# Fitting a helical minibinder to a nuclease-like protein

How does a small helical protein grip a surface where greasy side chains lie among charges and exposed backbone? It must cover the nonpolar patches while leaving the polar groups with partners, whether water or its own atoms. A nuclease-like protein from the Microgenomates group poses this problem.

Target sequence: MATETIRIDKSTEKVVRIIDGDTFEINGGIKVRLIGIDTPEMKNRNMTIDCFALEAKQKLESLLVGKEVFLIKDVSETDKYGRLLRYAFLGDEMINDTLVKGGYAKISTFPPDVKFKDQLLVSERQARESNSGLWSTCE

Starting binder, 92 residues: NSEEYYDMVINVFAKQFVKYFKKFKKIVKKYPGFDQKKRKKLYSKFRKEAAKFLAELLEDEDLTEDELEKKIIKAFEKILKKKKKKLKKESQ

Modelled complex:
């Protein structure tokens, strides 16, 4: 019987800049997309800024600038745009979840990358019920 | 203009926008006669005006970070003053 070893990608990566509320860049020009969440868009077809997009970007900036994050992979390595698909941690704090709890992001999960789906669902429900962030400000 | 310049403009703008939008929300909440639908409409109008200013700012020549910050603060102070007067008029 084989003992299944959980492979945890324990790379610690320095955050270079924030692209938008769910996307940041690490050293080497590599972009990381936070799994399981979707923040409002900074730019869209109509050249508008979605409600709470600036807030989400600024929140991620305040959380990650000057920090080294712990990146954990789910099943998929990259999305179709070549961005790394990761959960990002500062210590025990999952940044994906922090953004949902604060009402900066909505849950957006796609198989097979659903490892923390249930946790994120609970956090979104709590954010909605407390009218946090976008839930109190946006339609 | 480079992608890096635009990212700097957006970052400086976002920092000030969040600060001034919080101030605006506090002012709006001082009017108990405004229901949540009215408040969200006012927030949307503030956001649209801010987005228009950002679009204009992105068309400017290369400004330093200090020049951008001062220009943005001045613009938001003017916007907030105008909105404050309009809210007082609408509440009468």
């Amino acid at each position: 019987m084989a003992t299944e070893t959980i492979r945890i990608d324990k790379s610690t990566e320095k955050v270079v800049r924030i692209i938008d509320g769910d996307t940041f860049e690490i050293n080497g020009g590599i972009k990381v997309r936070l799994i399981g969440i979707d923040t409002p868009e900074m730019k869209n077809r109509n050249m508008t800024i979605d409600c709470f997009a600036l807030e989400a970007k600024q929140k991620l900036e305040s959380l990650l600038v000057g920090k080294e994050v712990f990146l954990i992979k789910d099943v998929s390595e990259t999305d179709k745009y070549g961005r790394l698909l990761r959960y990002a941690f500062l210590g025990d704090e999952m940044i994906n979840d922090t953004l949902v709890k604060g009402g900066y992001a909505k849950i957006s999960t796609f198989p097979p990358d659903v490892k923390f789906k249930d946790q994120l669902l609970v956090s979104e429900r709590q954010a909605r019920e407390s009218n946090s962030g976008l839930w109190s400000t946006c339609e | 203009n480079s992608e890096e310049y635009y990212d700097m403009v957006i970052n400086v703008f976002a920092k000030q926008f969040v600060k001034y939008f919080k101030k605006f929300k506090k002012i709006v909440k001082k009017y108990p006669g405004f229901d949540q639908k009215k408040r969200k409409k006012l927030y949307s109008k503030f956001r649209k005006e801010a987005a228009k200013f950002l679009a204009e700012l992105l068309e400017d020549e290369d400004l330093t970070e200090d020049e951008l910050e001062k220009k943005i603060i001045k613009a938001f102070e003017k916007i907030l003053k105008k909105k404050k007067k309009k809210l007082k008029k609408e509440s009468q």

Every structure here is computed, and every effect comes from a model's assessment of the interface rather than from a measurement.

At the start, the binder's first helix lays F13, A14, F17 and V18 against target L54, itself on a helix. The binder's second helix reaches target I49 and C51 in a loop, and T137 and C138 near the end of the chain. Each trial alters the parent, meaning the best design so far. Substitutions always refer to binder residues.

## The helix-to-helix face

Trial 1. If you try F17Y in the binder, what outcome for binding do you anticipate?

Prediction: A large improvement. Tyrosine packs against target L54 as phenylalanine does, while three contacts appear elsewhere: binder I10 meets target M42, binder K25 hydrogen-bonds to target T137, and binder R47 bonds to the backbone of target I49. The hydroxyl may suit the polar surroundings of the leucine, though it shows no hydrogen bond of its own. This variant becomes the parent.

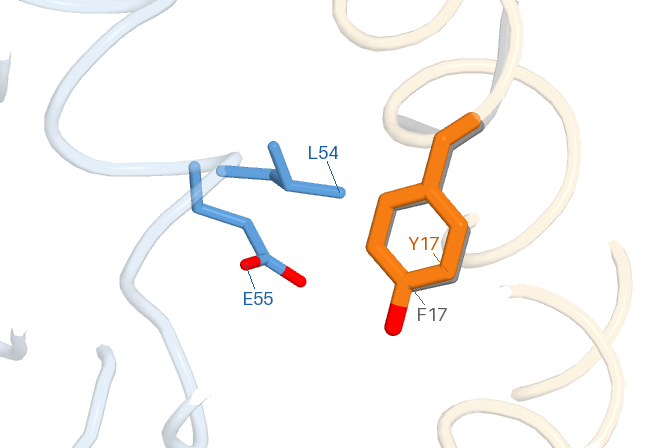
F17Y beside target L54 and E55, with the old side chain gray, the new one orange and target residues blue. Throughout, dashed lines are the polar contacts of just the one model drawn; a bond that most other predictions lack is treated as absent in the text.

Trial 2. Is D7E, in the first helix, expected to increase affinity for the target?

Prediction: No; little change is expected. Both acids form a salt bridge with target R17, and the longer glutamate also packs against it. The shared charge probably matters more than the length. The parent keeps D7.

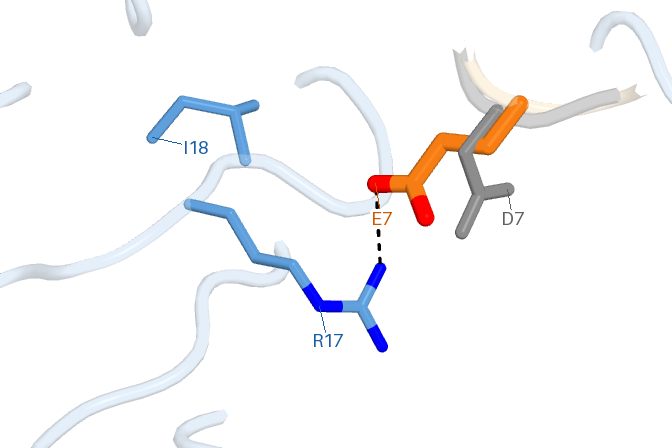
D7E with target R17 and I18.

Trial 3. Before A14I, Q36K and R47F go on the order sheet together, do they hurt binding?

Prediction: Yes, severely, and the model cannot place the binder with confidence. In the parent, A14 rests on target L54, Q36 grazes target S136, and R47 bonds to the backbone of target I49 while lying against D50 and C51. Phenylalanine's side chain cannot donate that bond, but the blame could lie with any of the three substitutions.

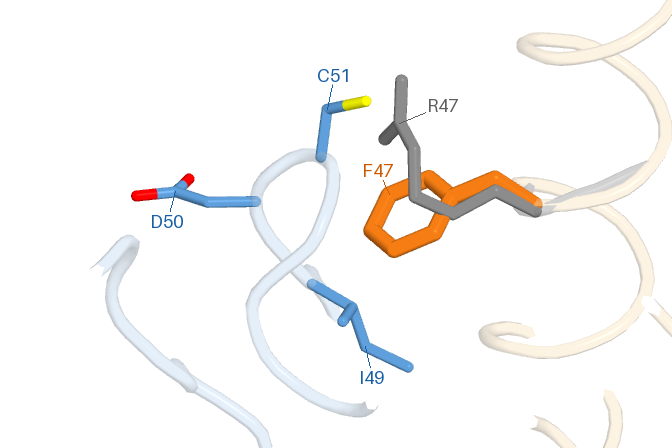
R47F, superimposed on the parent's pose, with target I49, D50 and C51.

## Outside the contact surface

Trial 4. What do you anticipate from D66E, in the binder's third helix?

Prediction: Essentially no change in binding. Neither acid makes a lasting contact with the target, and the charge is preserved. The parent stays.

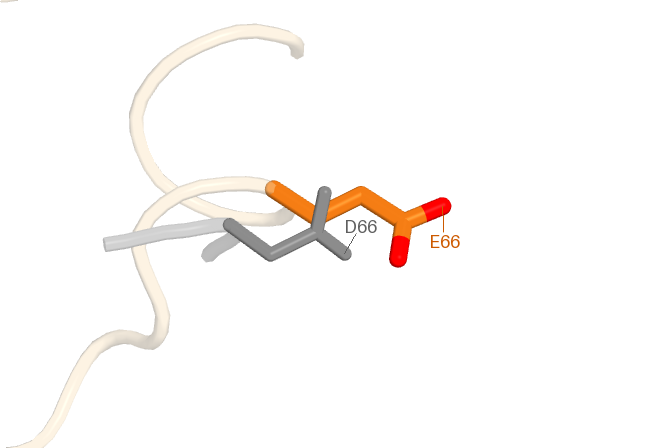
D66E, with no target residue near enough to draw.

Trial 5. Is N1S expected to raise affinity?

Prediction: No; it should stay about the same. One small polar residue replaces another at the binder's tip, and neither engages the target. N1 is retained.

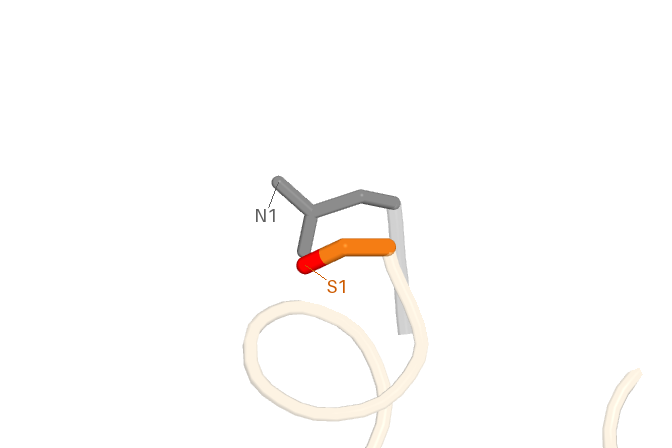
N1S, with no target residue close enough to show.

## The central patch and the neighbouring loop

Trial 6. Does combining D7E, A14I and I72A hurt binding?

Prediction: Yes, badly. Binder E7 now only brushes target R17, and I14 touches target K57 as well as L54. Binder I10 loses target M42, while binder F13 picks up target I49. Since D7E alone is neutral, suspicion falls on crowding at position 14 or on I72A, which lies off the interface but could loosen the binder's fold. This trial cannot separate them.

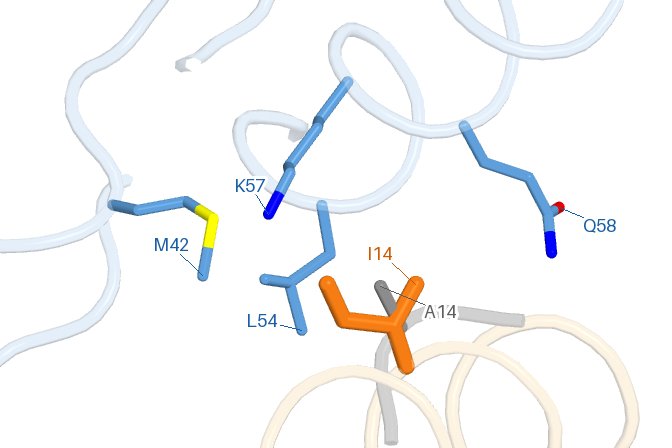
A14I among target M42, L54, K57 and Q58.

Trial 7. If you try R47H in the second helix, what happens to binding?

Prediction: A decline. Histidine keeps the hydrogen bond to the backbone of target I49 and the contact with C51, but packs against I49 in place of D50. Binder I10 loses target M42, and new contacts with target W135 and I49 elsewhere do not compensate. Arginine's reach and positive charge plausibly fit this loop better, given the acidic D50.

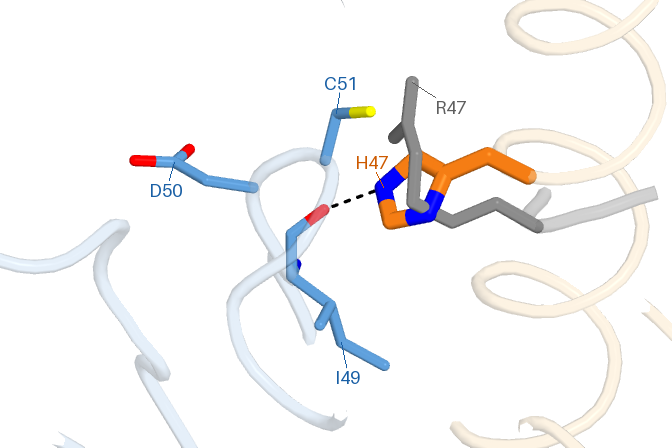
R47H against target I49, D50 and C51.

Trial 8. Is A14Y expected to increase affinity?

Prediction: No; a large decrease is expected, and no reliable binding arrangement emerges. Alanine's methyl group sits directly against target L54, so a ring probably has too little room between the helices. This single substitution also lends weight to crowding as an explanation for the variants containing A14I.

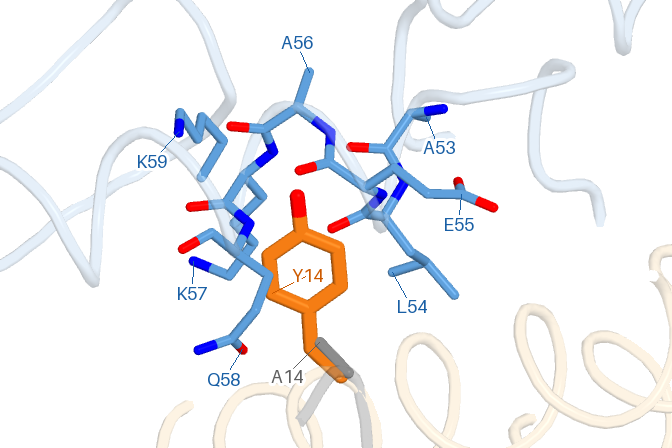
A14Y, overlaid on the parent's pose, beside the target stretch from A53 to K59.

## The margins of the interface

Trial 9. Before you order L58T, in the second helix, does it hurt binding?

Prediction: No, it is essentially neutral. Neither leucine nor the smaller, more polar threonine holds a steady contact with the target. The parent keeps L58.

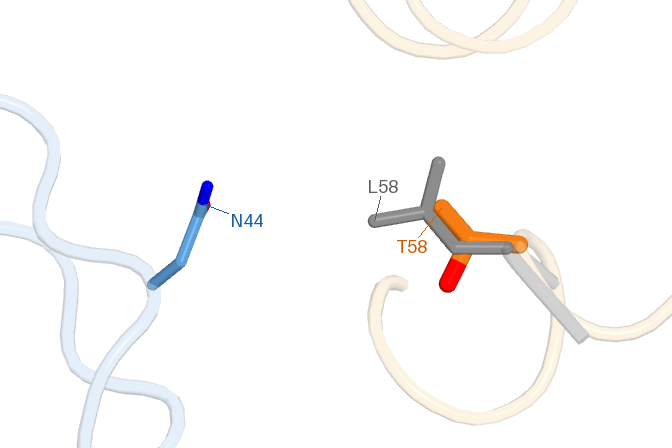
L58T with target N44.

Trial 10. What outcome do you anticipate for A55V?

Prediction: About the same binding. Both residues pack against target M47. That flexible methionine may accommodate valine's two extra carbons without rewarding them, and the substitution is not kept.

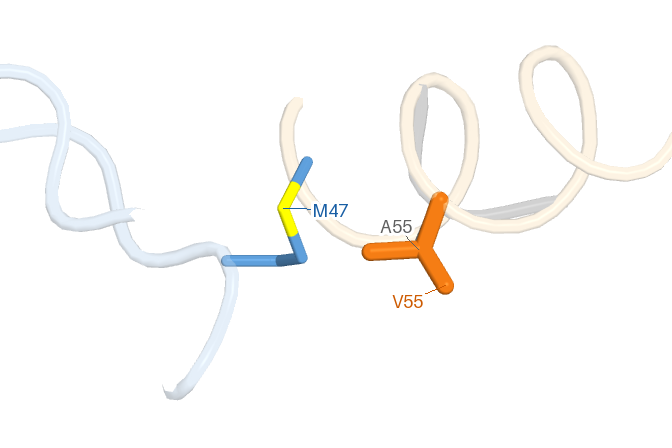
A55V next to target M47.

Trial 11. Is M8K, in the first helix, expected to strengthen binding?

Prediction: No; no real change is expected. Position 8 has no stable target contact as either residue. Elsewhere, binder Y6, K40 and L54 gain contacts with target N44, W135 and I49 respectively, a reminder that more contacts need not mean a better design. The parent stands.

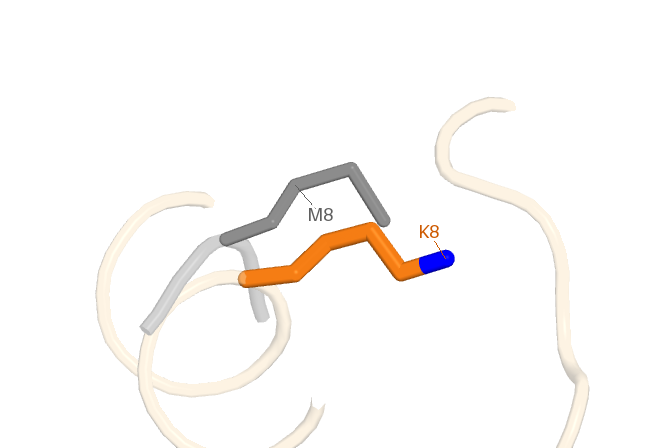
M8K, with no target residue within drawing range.

## Across the first and second helices

Trial 12. Do A14R, F21L and Y43I together hurt binding?

Prediction: Yes, greatly, leaving the binder's placement uncertain. The parent has A14 against target L54, and both F21 and Y43 against target T137. A long, charged residue at 14 fits the crowding explanation, but two rings disappear at the same time, so the cause remains unassigned.

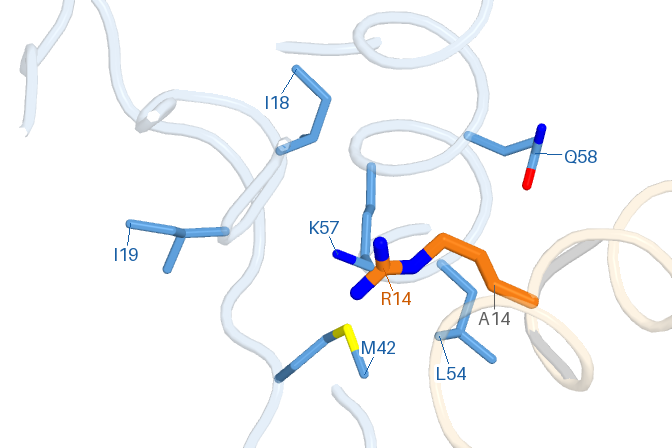
A14R, placed on the parent's pose, with nearby target residues including M42, L54, K57 and Q58.

Trial 13. If you try Y17M, what do you anticipate for binding?

Prediction: A steep decline. Methionine still touches target L54, but the three contacts that arrived with tyrosine, to target M42, T137 and the I49 backbone, all vanish. Binder R47 instead pairs with target E55, and binder K40 bonds to the backbone of target W135. Tyrosine may seat the whole binder in a way that a flexible chain cannot.

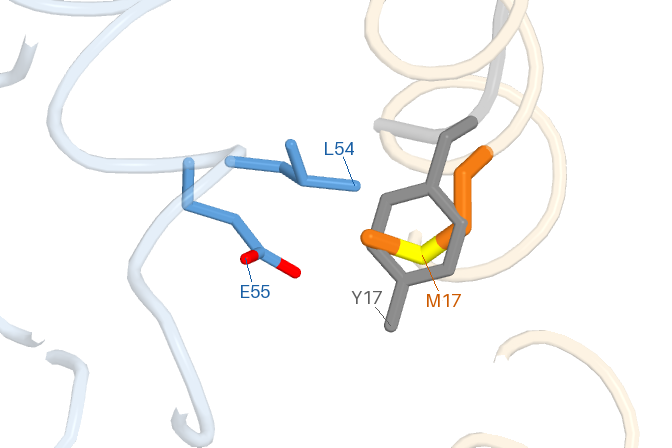
Y17M beside target L54 and E55.

Trial 14. Are N11W, K40R and R47V together expected to increase affinity?

Prediction: No; a sharp decrease is expected, with no dependable model of the complex. All three alter hydrogen-bonding residues of the parent. N11 bonds to target K57, R47 to the backbone of target I49, and K40 to the backbone of target C138 while also lying along T137 and E139. Disturbing several polar anchors may be too much, but their separate costs are unknown.

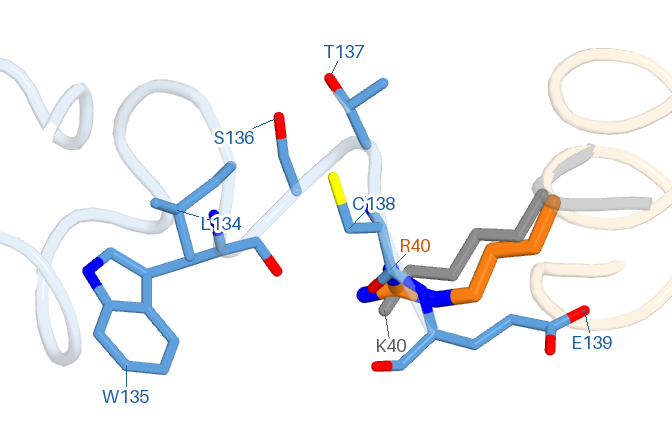
K40R, superimposed on the parent's pose, with target L134 through E139.

Trial 15. Before K41R, A51L and F53V go on the order sheet, do they hurt binding?

Prediction: No, together they help. Binder R41 just reaches target E139, which the lysine does not steadily contact. Binder L51 packs against target I49, as alanine does, and position 53 stays clear of the target. Binder K40 gains a bond to the backbone of target W135, while binder I10 loses target M42. Fuller nonpolar cover of I49 and a favorable charge near E139 are both plausible, but neither is tested alone. All three substitutions enter the new parent.

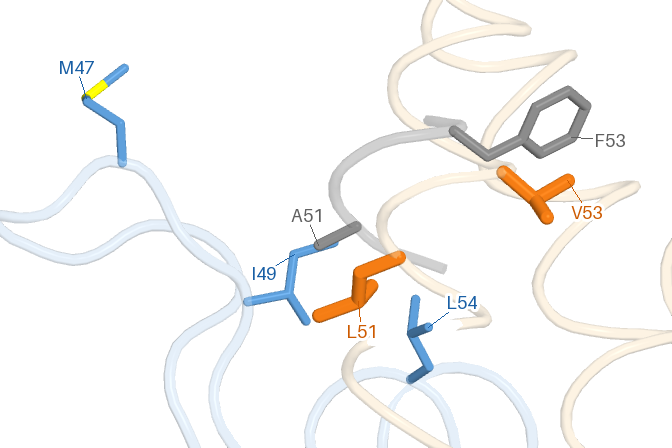
A51L and F53V with target M47, I49 and L54.

Trial 16. What outcome for binding do you anticipate from F21M, in the first helix?

Prediction: An improvement. Phenylalanine packs against target T137, whereas methionine leaves it and only skims target E55. Binder K25 now packs against T137 too, so removing the ring may let the lysine settle closer, though the contacts explain the gain only partly. This variant becomes the parent.

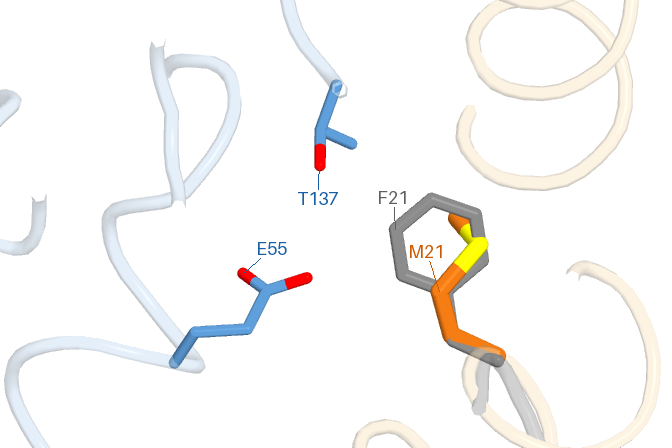
F21M with target E55 and T137.

Trial 17. Is Y17N expected to increase affinity?

Prediction: No; a decrease is expected. In this parent, tyrosine packs against both target L54 and E55. Asparagine still touches L54 and hydrogen-bonds to E55, but binder Q36 loses its bond to the backbone of target S136. The new polar contact apparently cannot replace the broad surface of tyrosine, so Y17 stays.

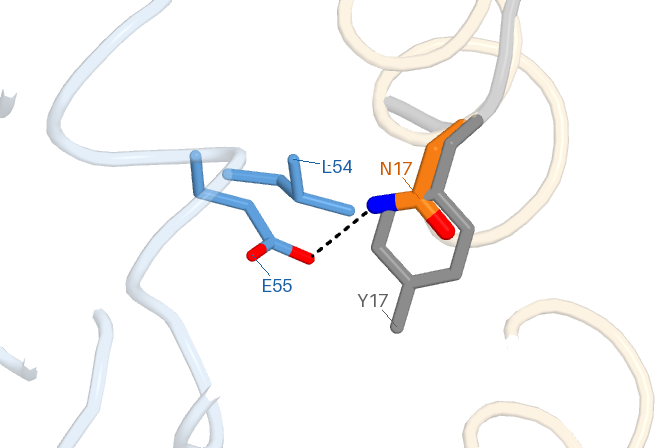
Y17N beside target L54 and E55.

Trial 18. Do N11R, Y17R and R47L together hurt binding?

Prediction: Yes, heavily, and the model finds no convincing way to dock the binder. In the parent, N11 bonds to target K57, Y17 covers target L54 and E55, and R47 bonds to the backbone of target I49. Arginine at 11 could repel K57, and leucine's side chain offers no hydrogen bond, but no single cause can be picked out.

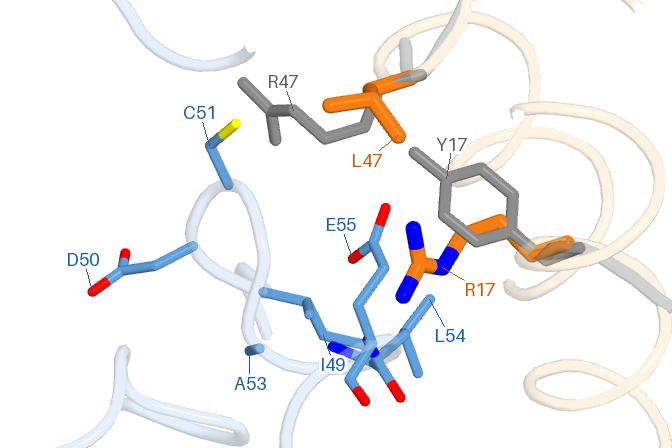
Y17R and R47L, overlaid on the parent's pose, with target residues including I49, C51, L54 and E55.

## The whole interface

The best design comes from trial 16 and carries F17Y, F21M, K41R, A51L and F53V. It is predicted to bind far better than the starting design, and its interface is modelled with confidence.

Final binder sequence: NSEEYYDMVINVFAKQYVKYMKKFKKIVKKYPGFDQKKRKRLYSKFRKEALKVLAELLEDEDLTEDELEKKIIKAFEKILKKKKKKLKKESQ

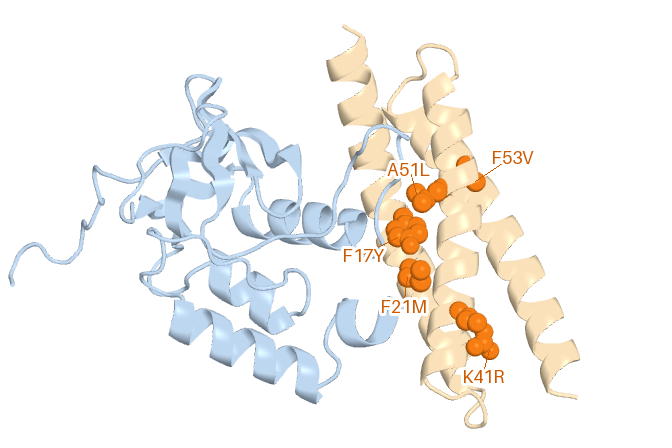
The final complex, with the target pale blue, the binder pale orange and side chains that differ from the start as orange spheres.

What does this target want from a binder? Around target L54, the predictions favor a nonpolar cluster of binder F13, A14 and Y17, with V18 alongside. Position 14 appears to need a small side chain, since every variant with a larger one fares much worse, although only tyrosine is tested alone. At 17, tyrosine beats phenylalanine, methionine and asparagine, which suggests that both ring and hydroxyl count. At 21, methionine is preferred to phenylalanine.

Around that centre, the predictions favor polar partners. Binder R47 bonds to the backbone of target I49 and outperforms histidine. Binder L51 packs against the same isoleucine, though its benefit is known only together with R41 and V53. Either acid at binder position 7 can pair with target R17. The final model also links binder N11 to target K57, and binder K25, Q36, K40 and Y43 to the target stretch from W135 to E139, but their individual worth is untested.

The predictions argue against adding bulk at 14, giving up tyrosine at 17 or replacing several hydrogen-bonding residues at once. They offer little reward for the substitutions tried at binder positions 1, 8, 55, 58 and 66.